# Reading a minibinder's interface with ISCU

The target was ISCU, the eukaryotic iron-sulfur cluster assembly enzyme: YIVSLQAGTALLLCTMLSEIHVVDHYENPRNVGSLDKNAKNVGTGLVGAPACGDVMKLQVEVDENGKITDARFKTFGCGSAIASSSLATEWVKGKTVDEALKIKNTDIAKELCLPPVKLHCSMLAEDAIRAALADYKLKQGPKSSEPGKNASVA

The starting design was a minibinder of 73 residues: PVVIERENYRIRRWRDKNEEYYILEIVDEDGEIHRFWPDPDDLEHDKEILRYIFEWARRKGISIEDLYYILNQ

Co-folded model of the target and the binder:
């Protein structure tokens, strides 16, 4: 029973720390800003709908080694949407494009302890990451294949 | 801070503590709180999201004139 009381206290503390983490991102969001959407090394994702009241823009800057060196967001939305965007920019920095694509809404929702009615915020954040990385990849298309020259045929 | 308060919504704008952005906060008729960080000097970077905000506000019965006024202070 003493172990049960300590476990209950630890659960309450973990819940409070998770809410503090959401509030911290909401009151002090990381990486607010914009990057040049026309730069070839910048990918931009803009996701959301007016009906849900959240819209997220997330941008990544990727170096020649495929590593994300900067990430910025601009979000209009509730606290959960802002926290999801803020966390997403922190998580993608330093990762490669392929590693960042593995980030899932469930990871974001678990970290922020999002209630069921706010789970769409973590889904939008995953969608924003994926859209930004897809945009970046499209910009790298024909230029990265040297060639066009069919070297093995020539 | 700039405040517009109406019977069915409240809009606030103030500078963030690093003075890098403004914070726009809108409380709608259901009591839901929404925030955004407009650029203090150039709203052109934000125009796609601002278009969304104006569309959302129209659906919520929030005055477009109030939003325009507070964004331009």
């Amino acid at each position: 029973y003493i172990v049960s009381l300590q476990a209950g206290t630890a659960l309450l503390l973990c819940t409070m720390l998770s809410e503090i983490h959401v509030v911290d991102h909401y009151e002090n969001p990381r990486n607010v800003g914009s990057l040049d959407k026309n730069a070839k090394n910048v990918g931009t994702g803009l996701v959301g709908a007016p009906a849900c009241g959240d819209v997220m823009k997330l941008q990544v800057e990727v170096d020649e080694n495929g590593k994300i060196t900067d990430a910025r967001f601009k979000t209009f939305g509730c606290g959960s949407a802002i926290a999801s965007s803020s966390l997403a920019t922190e998580w993608v920095k330093g990762k490669t494009v392929d590693e960042a694509l593995k980030i899932k809404n469930t990871d974001i929702a678990k970290e922020l302890c999002l209630p069921p009615v706010k789970l769409h915020c973590s889904m939008l954040a995953e969608d924003a990451i994926r859209a930004a990385l897809a945009d970046y990849k499209l910009k790298q298309g024909p230029k990265s294949s040297e060639p066009g020259k069919n070297a093995s045929v020539a | 801070p700039v405040v517009i308060e109406r019977e069915n919504y409240r809009i606030r704008r103030w500078r963030d503590k690093n003075e890098e952005y403004y914070i726009l906060e809108i409380v709608d008729e259901d009591g839901e709180i929404h925030r955004f960080w407009p650029d203090p000097d150039d709203l052109e970077h934000d125009k796609e999201i601002l278009r969304y905000i104006f569309e959302w506000a129209r659906r919520k019965g929030i005055s477009i004139e109030d939003l325009y006024y507070i964004l331009n202070q």

The site centred on a target strand running from Lys74 to Gly77. The binder's fourth strand lay along it, while its first helix reached across target Phe76 toward Val55 and Pro50. All structures and outcomes here were computed, and none should be taken as an experimental finding.

Each variant was made from, and compared with, the best design so far, which I will call the template.

## The first helix and the fourth strand

We begin with E48P and L50Y, which were predicted to leave the binder holding ISCU less tightly. In the first helix, Glu48 had formed a salt bridge with target Lys37 and rested against Leu46. Proline lost the bridge, only grazed Leu46, and may have strained the helix. Binder position 50 had no lasting contact either way.

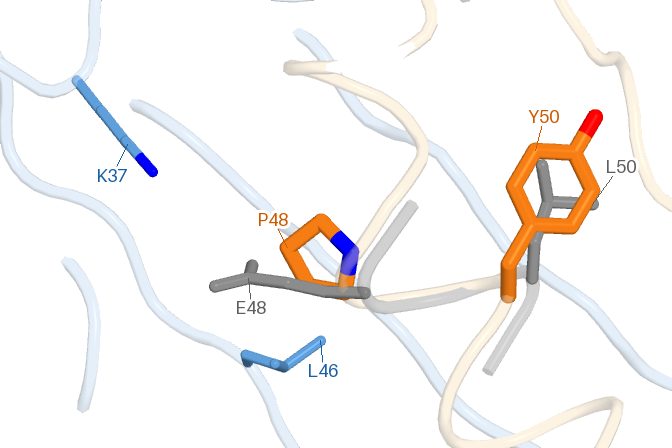
E48P and L50Y, with old side chains gray, new ones orange, and target Lys37 and Leu46 blue. These views use one predicted model apiece and draw its polar contacts as dashes; a bond that most other predictions lack is treated as absent in the text.

Under H34M and E48W, predicted affinity moved sharply downward. The binder's His34, on the fourth strand, had lain against target Phe76 and Gly77, and tryptophan could not supply Glu48's charge. The variant could not be placed reliably, so neither replacement could be singled out.

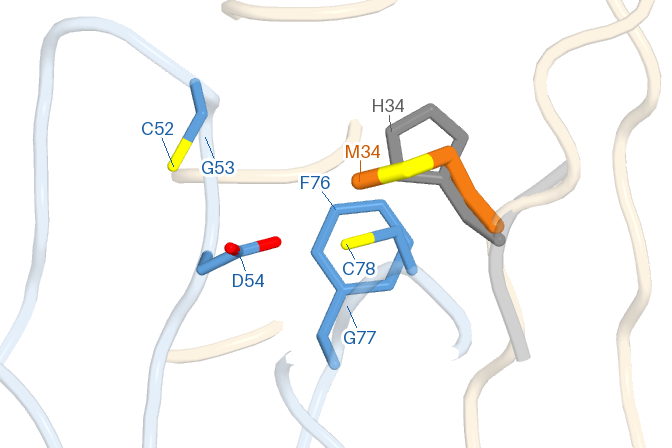
H34M beside target Gly53, Phe76 and Gly77.

The I26M and R59V variant was modelled to engage ISCU far less strongly than the template did. Ile26, on the binder's third strand, had brushed target Phe76, while helical Arg59 had met target Ala51. No dependable arrangement emerged, and those modest contacts hardly explained the drop.

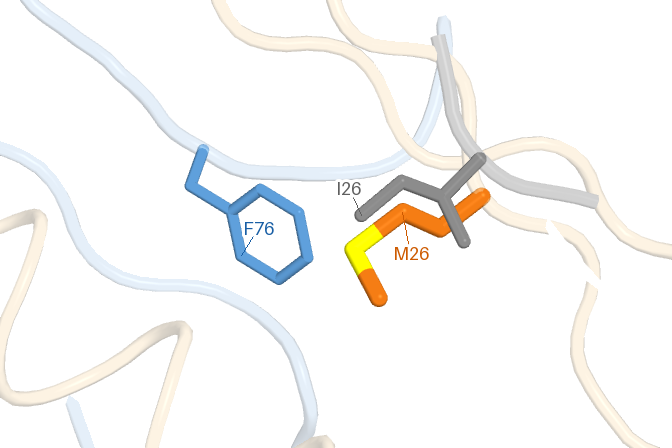
I26M beside target Phe76.

With H34W and E48V swapped in, the design ended up a much weaker predicted binder, its position again uncertain. Tryptophan may have been too bulky beside target Gly77, and valine could not pair with target Lys37. The starting design remained the template.

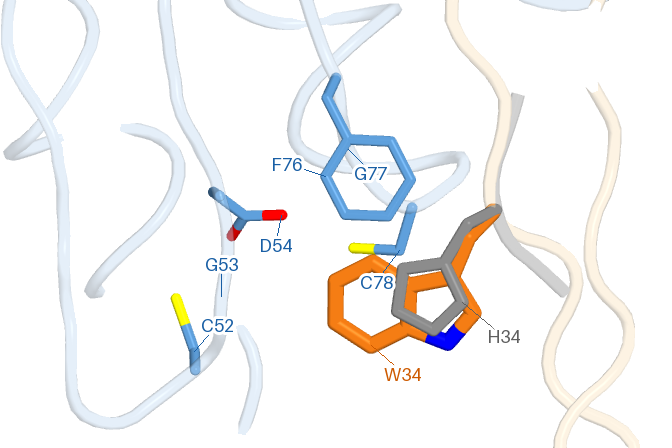
H34W near target Gly53, Phe76 and Gly77.

Following H45E and Y52F, both in the first helix, ISCU was expected to be bound better. His45 had only skimmed target Ser34 and Lys57, whereas glutamate settled against the serine and formed a salt bridge with the lysine. Phe52 kept tyrosine's contacts with target Ala49, Pro50 and Val55 and added Gly53, Asp54 and Phe76. Charge pairing, a closer fit without the hydroxyl, or both may have helped. This variant became the template.

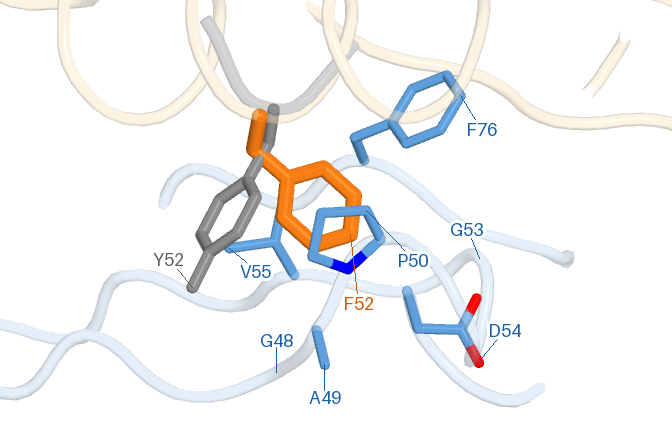
Y52F among target Ala49, Pro50, Gly53, Asp54, Val55 and Phe76.

H34R and Y68R, by prediction, left the binder holding ISCU more tightly, and both were carried forward. Arg34 still lay against target Phe76 and Gly77, but its longer side chain also reached Gly53 and hydrogen-bonded to its backbone. Binder Phe52 gained contact with target Gly48. Position 68, in the second helix, stayed off the target, making Arg34 the likelier contributor, though it was not tested alone.

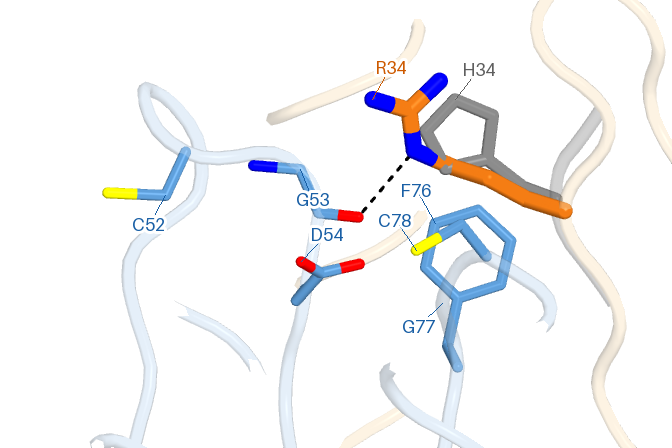
H34R beside target Gly53, Phe76 and Gly77.

## The strand pairing and the patch around target Val55

Under R35E and F52E, computed affinity fell steeply, and no trustworthy complex emerged. Binder Arg35 had paired backbones with target Gly77, hydrogen-bonded to Tyr26 and formed a salt bridge with Glu27. Reversing its charge plausibly brought repulsion, while Glu52 put a charge where a ring had covered a largely nonpolar patch.

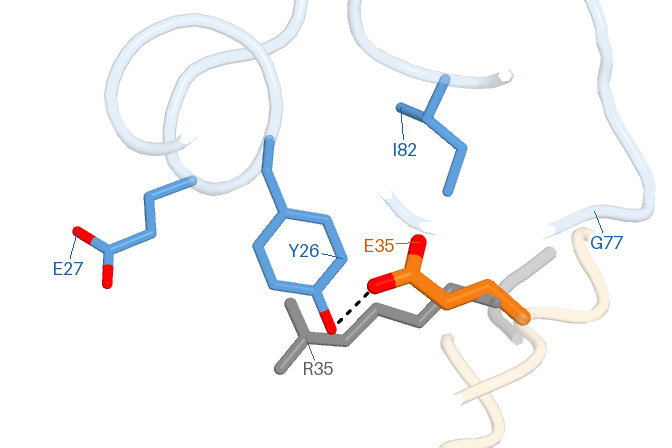
R35E near target Tyr26, Glu27, Gly77 and Ile82.

The F52Q and R59Q variant engaged ISCU less strongly than the template in the prediction. Of Phe52's broad footprint, glutamine retained only target Pro50 and Val55. Binder Gln59 merely brushed Pro50, where arginine had rested. A renewed salt bridge from binder Glu45 to target Lys57 apparently could not offset the thinner packing.

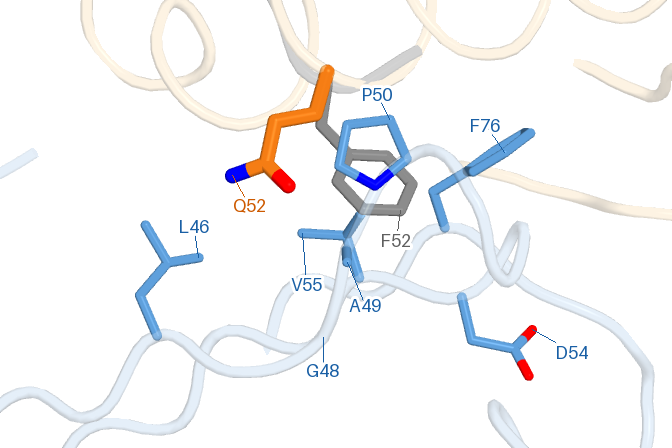
F52Q among target Ala49, Pro50, Val55 and Phe76.

Swapping in R35M and F52V gave a far weaker predicted binder. Met35 lost arginine's polar contacts and the backbone pairing with target Gly77, while the small Val52 reached only target Val55. Binder Arg34 also let go of target Gly53, and binder Glu55 of target Pro50, suggesting that both strand and helix had loosened.

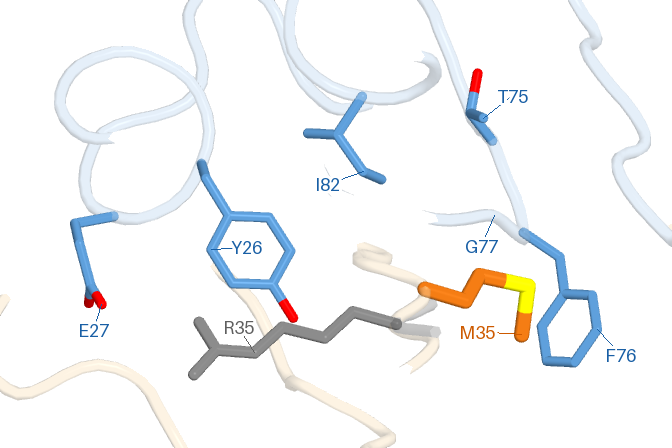
R35M near target Tyr26, Glu27, Thr75, Phe76 and Gly77.

## Around target Phe76

Following F36Y and D46Y, ISCU was expected to be bound far worse. On the binder's fourth strand, Phe36 had spanned target Lys74, Thr75 and Phe76, but tyrosine kept only Phe76. Helical Asp46's salt bridge to Lys74 vanished, as did binder Trp37's backbone hydrogen bond to it. New contacts elsewhere seemingly could not repay the losses around that lysine.

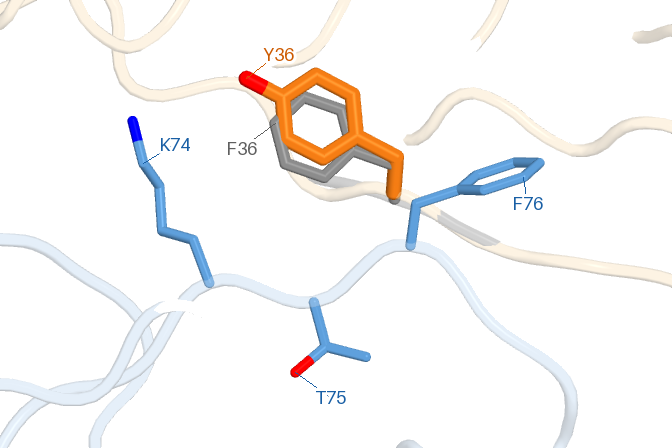
F36Y beside target Lys74, Thr75 and Phe76.

R34L and I53W left the modelled binder holding on much less tightly. Leucine could not make arginine's hydrogen bond to target Gly53. Trp53, in the first helix, met target Phe76 as isoleucine had, but its bulk may have displaced the neighbouring strand: binder Phe36 lost target Lys74 and Thr75, and binder Trp37 lost its backbone bond.

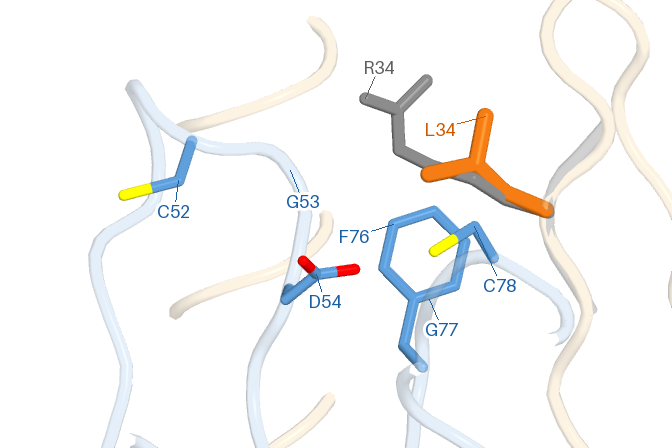
R34L beside target Gly53, Phe76 and Gly77.

Under W37L and I53W, predicted affinity moved downward. Leu37 preserved contact with target Pro29 and Val32 but lost Ile82 and the backbone bond to Lys74. Binder Phe36 again withdrew from target Lys74 and Thr75, which hinted at crowding by Trp53, the replacement shared with the previous variant.

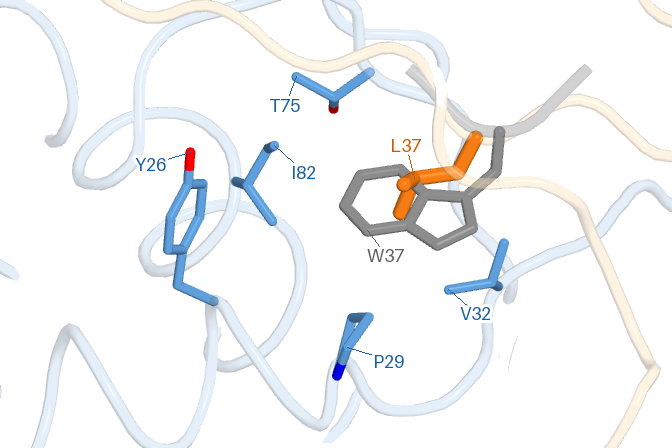
W37L near target Pro29, Val32 and Ile82.

The F36L and E55W variant was computed to engage ISCU far less strongly. Leu36 touched only target Phe76, and Trp55 gave up glutamate's contact from the helix to target Pro50. Binder Trp37 and Ile49 both lost their hold on target Lys74. Hydrophobicity alone may not have sufficed at position 36.

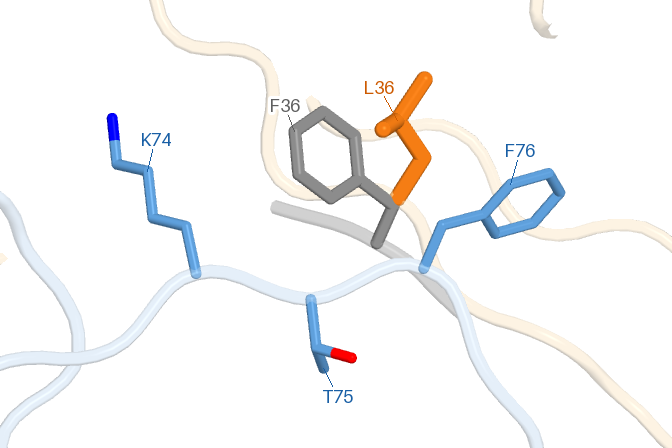
F36L beside target Lys74, Thr75 and Phe76.

With F36D and I53V, the design ended up a much weaker predicted binder, with no reliable placement. Both original side chains had leaned on target Phe76. Shrinking them and charging one probably stripped that ring of its nonpolar partners.

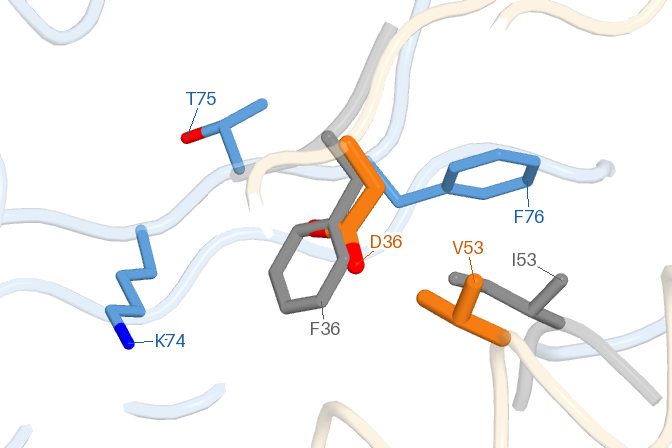
F36D and I53V near target Lys74, Thr75 and Phe76.

## Along the strand and toward target Lys57

Following E25T and R35Y, ISCU was expected to be bound worse than by the template. Tyr35 kept the backbone pairing with target Gly77 and lay against Tyr26, Cys78, Gly79 and Ile82, but lost arginine's side-chain hydrogen bond and salt bridge. On the third strand, Thr25 dropped a faint contact with target Tyr26. Added packing seemed a poor exchange for polar contacts.

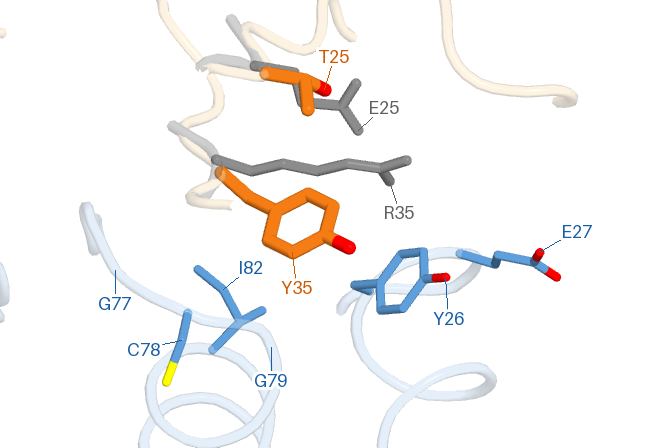
R35Y and E25T with target Tyr26, Glu27, Gly77 and Ile82.

P38Y and D42E were predicted to leave the binder gripping ISCU more tightly, and this became the template. Tyr38, on the fourth strand, only grazed target Lys74, as proline had. Loop position 42 made no lasting contact before or after, and binder Trp37 lost its backbone bond to Lys74. The contacts did not explain this gain.

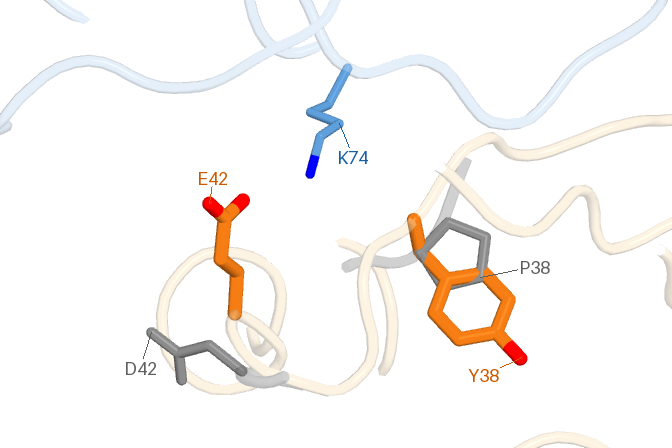
P38Y and D42E with target Lys74.

Under E32D and E45N, computed affinity hardly moved, and the template stayed. The shorter Asp32, on the fourth strand, lost a salt bridge to target Lys118. Asn45 kept the backbone hydrogen bond that Glu45 now made with target Lys57 and added contact with Ser34. Perhaps the bridge mattered little, or the changes cancelled.

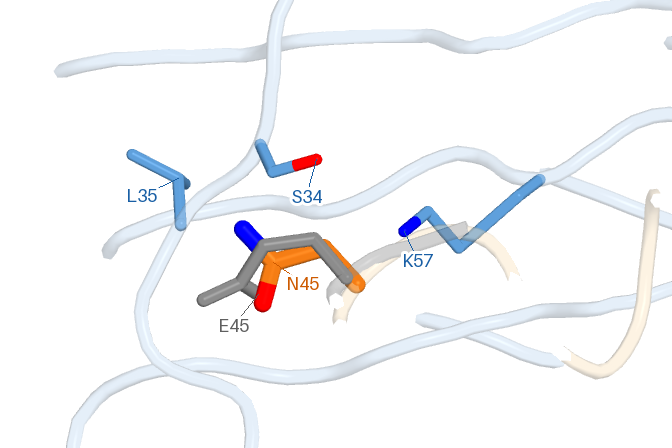
E45N near target Ser34, Leu35 and Lys57.

With E45D and I49V swapped in, the design was predicted to bind much like the template, and neither was kept. Asp45 also preserved the bond to target Lys57 and met Ser34, while helical Val49 only skimmed target Lys74, where isoleucine had rested. This stretch seemed tolerant of modest trimming.

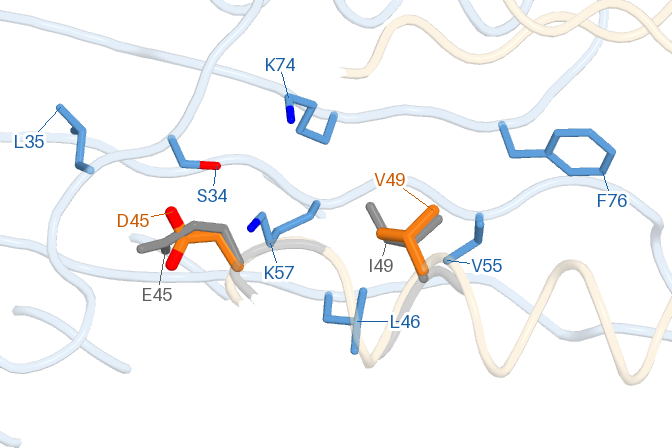
I49V and E45D near target Ser34, Val55, Lys57 and Lys74.

Following R34H and F36H, ISCU was expected to be bound far worse. His34 retained arginine's packing but lost the hydrogen bond to target Gly53. His36 kept target Phe76 and hydrogen-bonded to the Thr75 backbone, yet no longer packed against Lys74 or Thr75. Salt bridges gained by binder Arg35 and Glu42 apparently could not compensate.

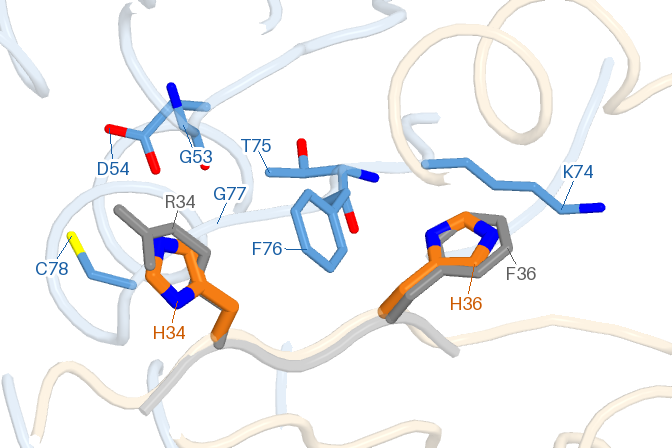
R34H and F36H with target Gly53, Lys74, Thr75, Phe76 and Gly77.

## The whole interface

The best design carried H34R, P38Y, D42E, H45E, Y52F and Y68R. It was predicted to bind far better than the start, through a confidently modelled interface.

Its sequence was: PVVIERENYRIRRWRDKNEEYYILEIVDEDGEIRRFWYDPDELEEDKEILRFIFEWARRKGISIEDLRYILNQ

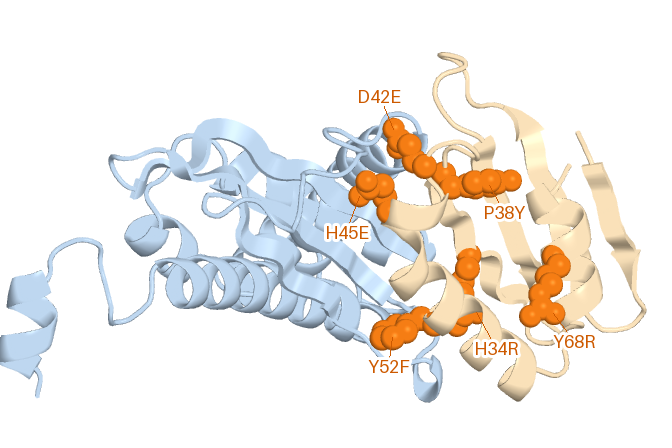
The final complex, with ISCU pale blue, the binder pale orange, and side chains that differ from the start as orange spheres.

So what did ISCU want from a binder? Replacements came in pairs, so preferences at single positions remained inferences. On the binder's fourth strand, the predictions favored arginine at 34 to reach the backbone of target Gly53, arginine at 35 for polar contact with target Tyr26, phenylalanine at 36 across target Lys74 to Phe76, and tryptophan at 37 against target Pro29 and Ile82.

On the first helix, they favored phenylalanine at 52 over target Val55, isoleucine at 53 beside target Phe76, and acidic residues at 46 and 48 facing target Lys74 and Lys37. Binder position 45 accepted glutamate, aspartate or asparagine. The predictions argued against acidic replacements at 35, 36 or 52, smaller or more polar substitutes for either phenylalanine, and extra bulk at 53.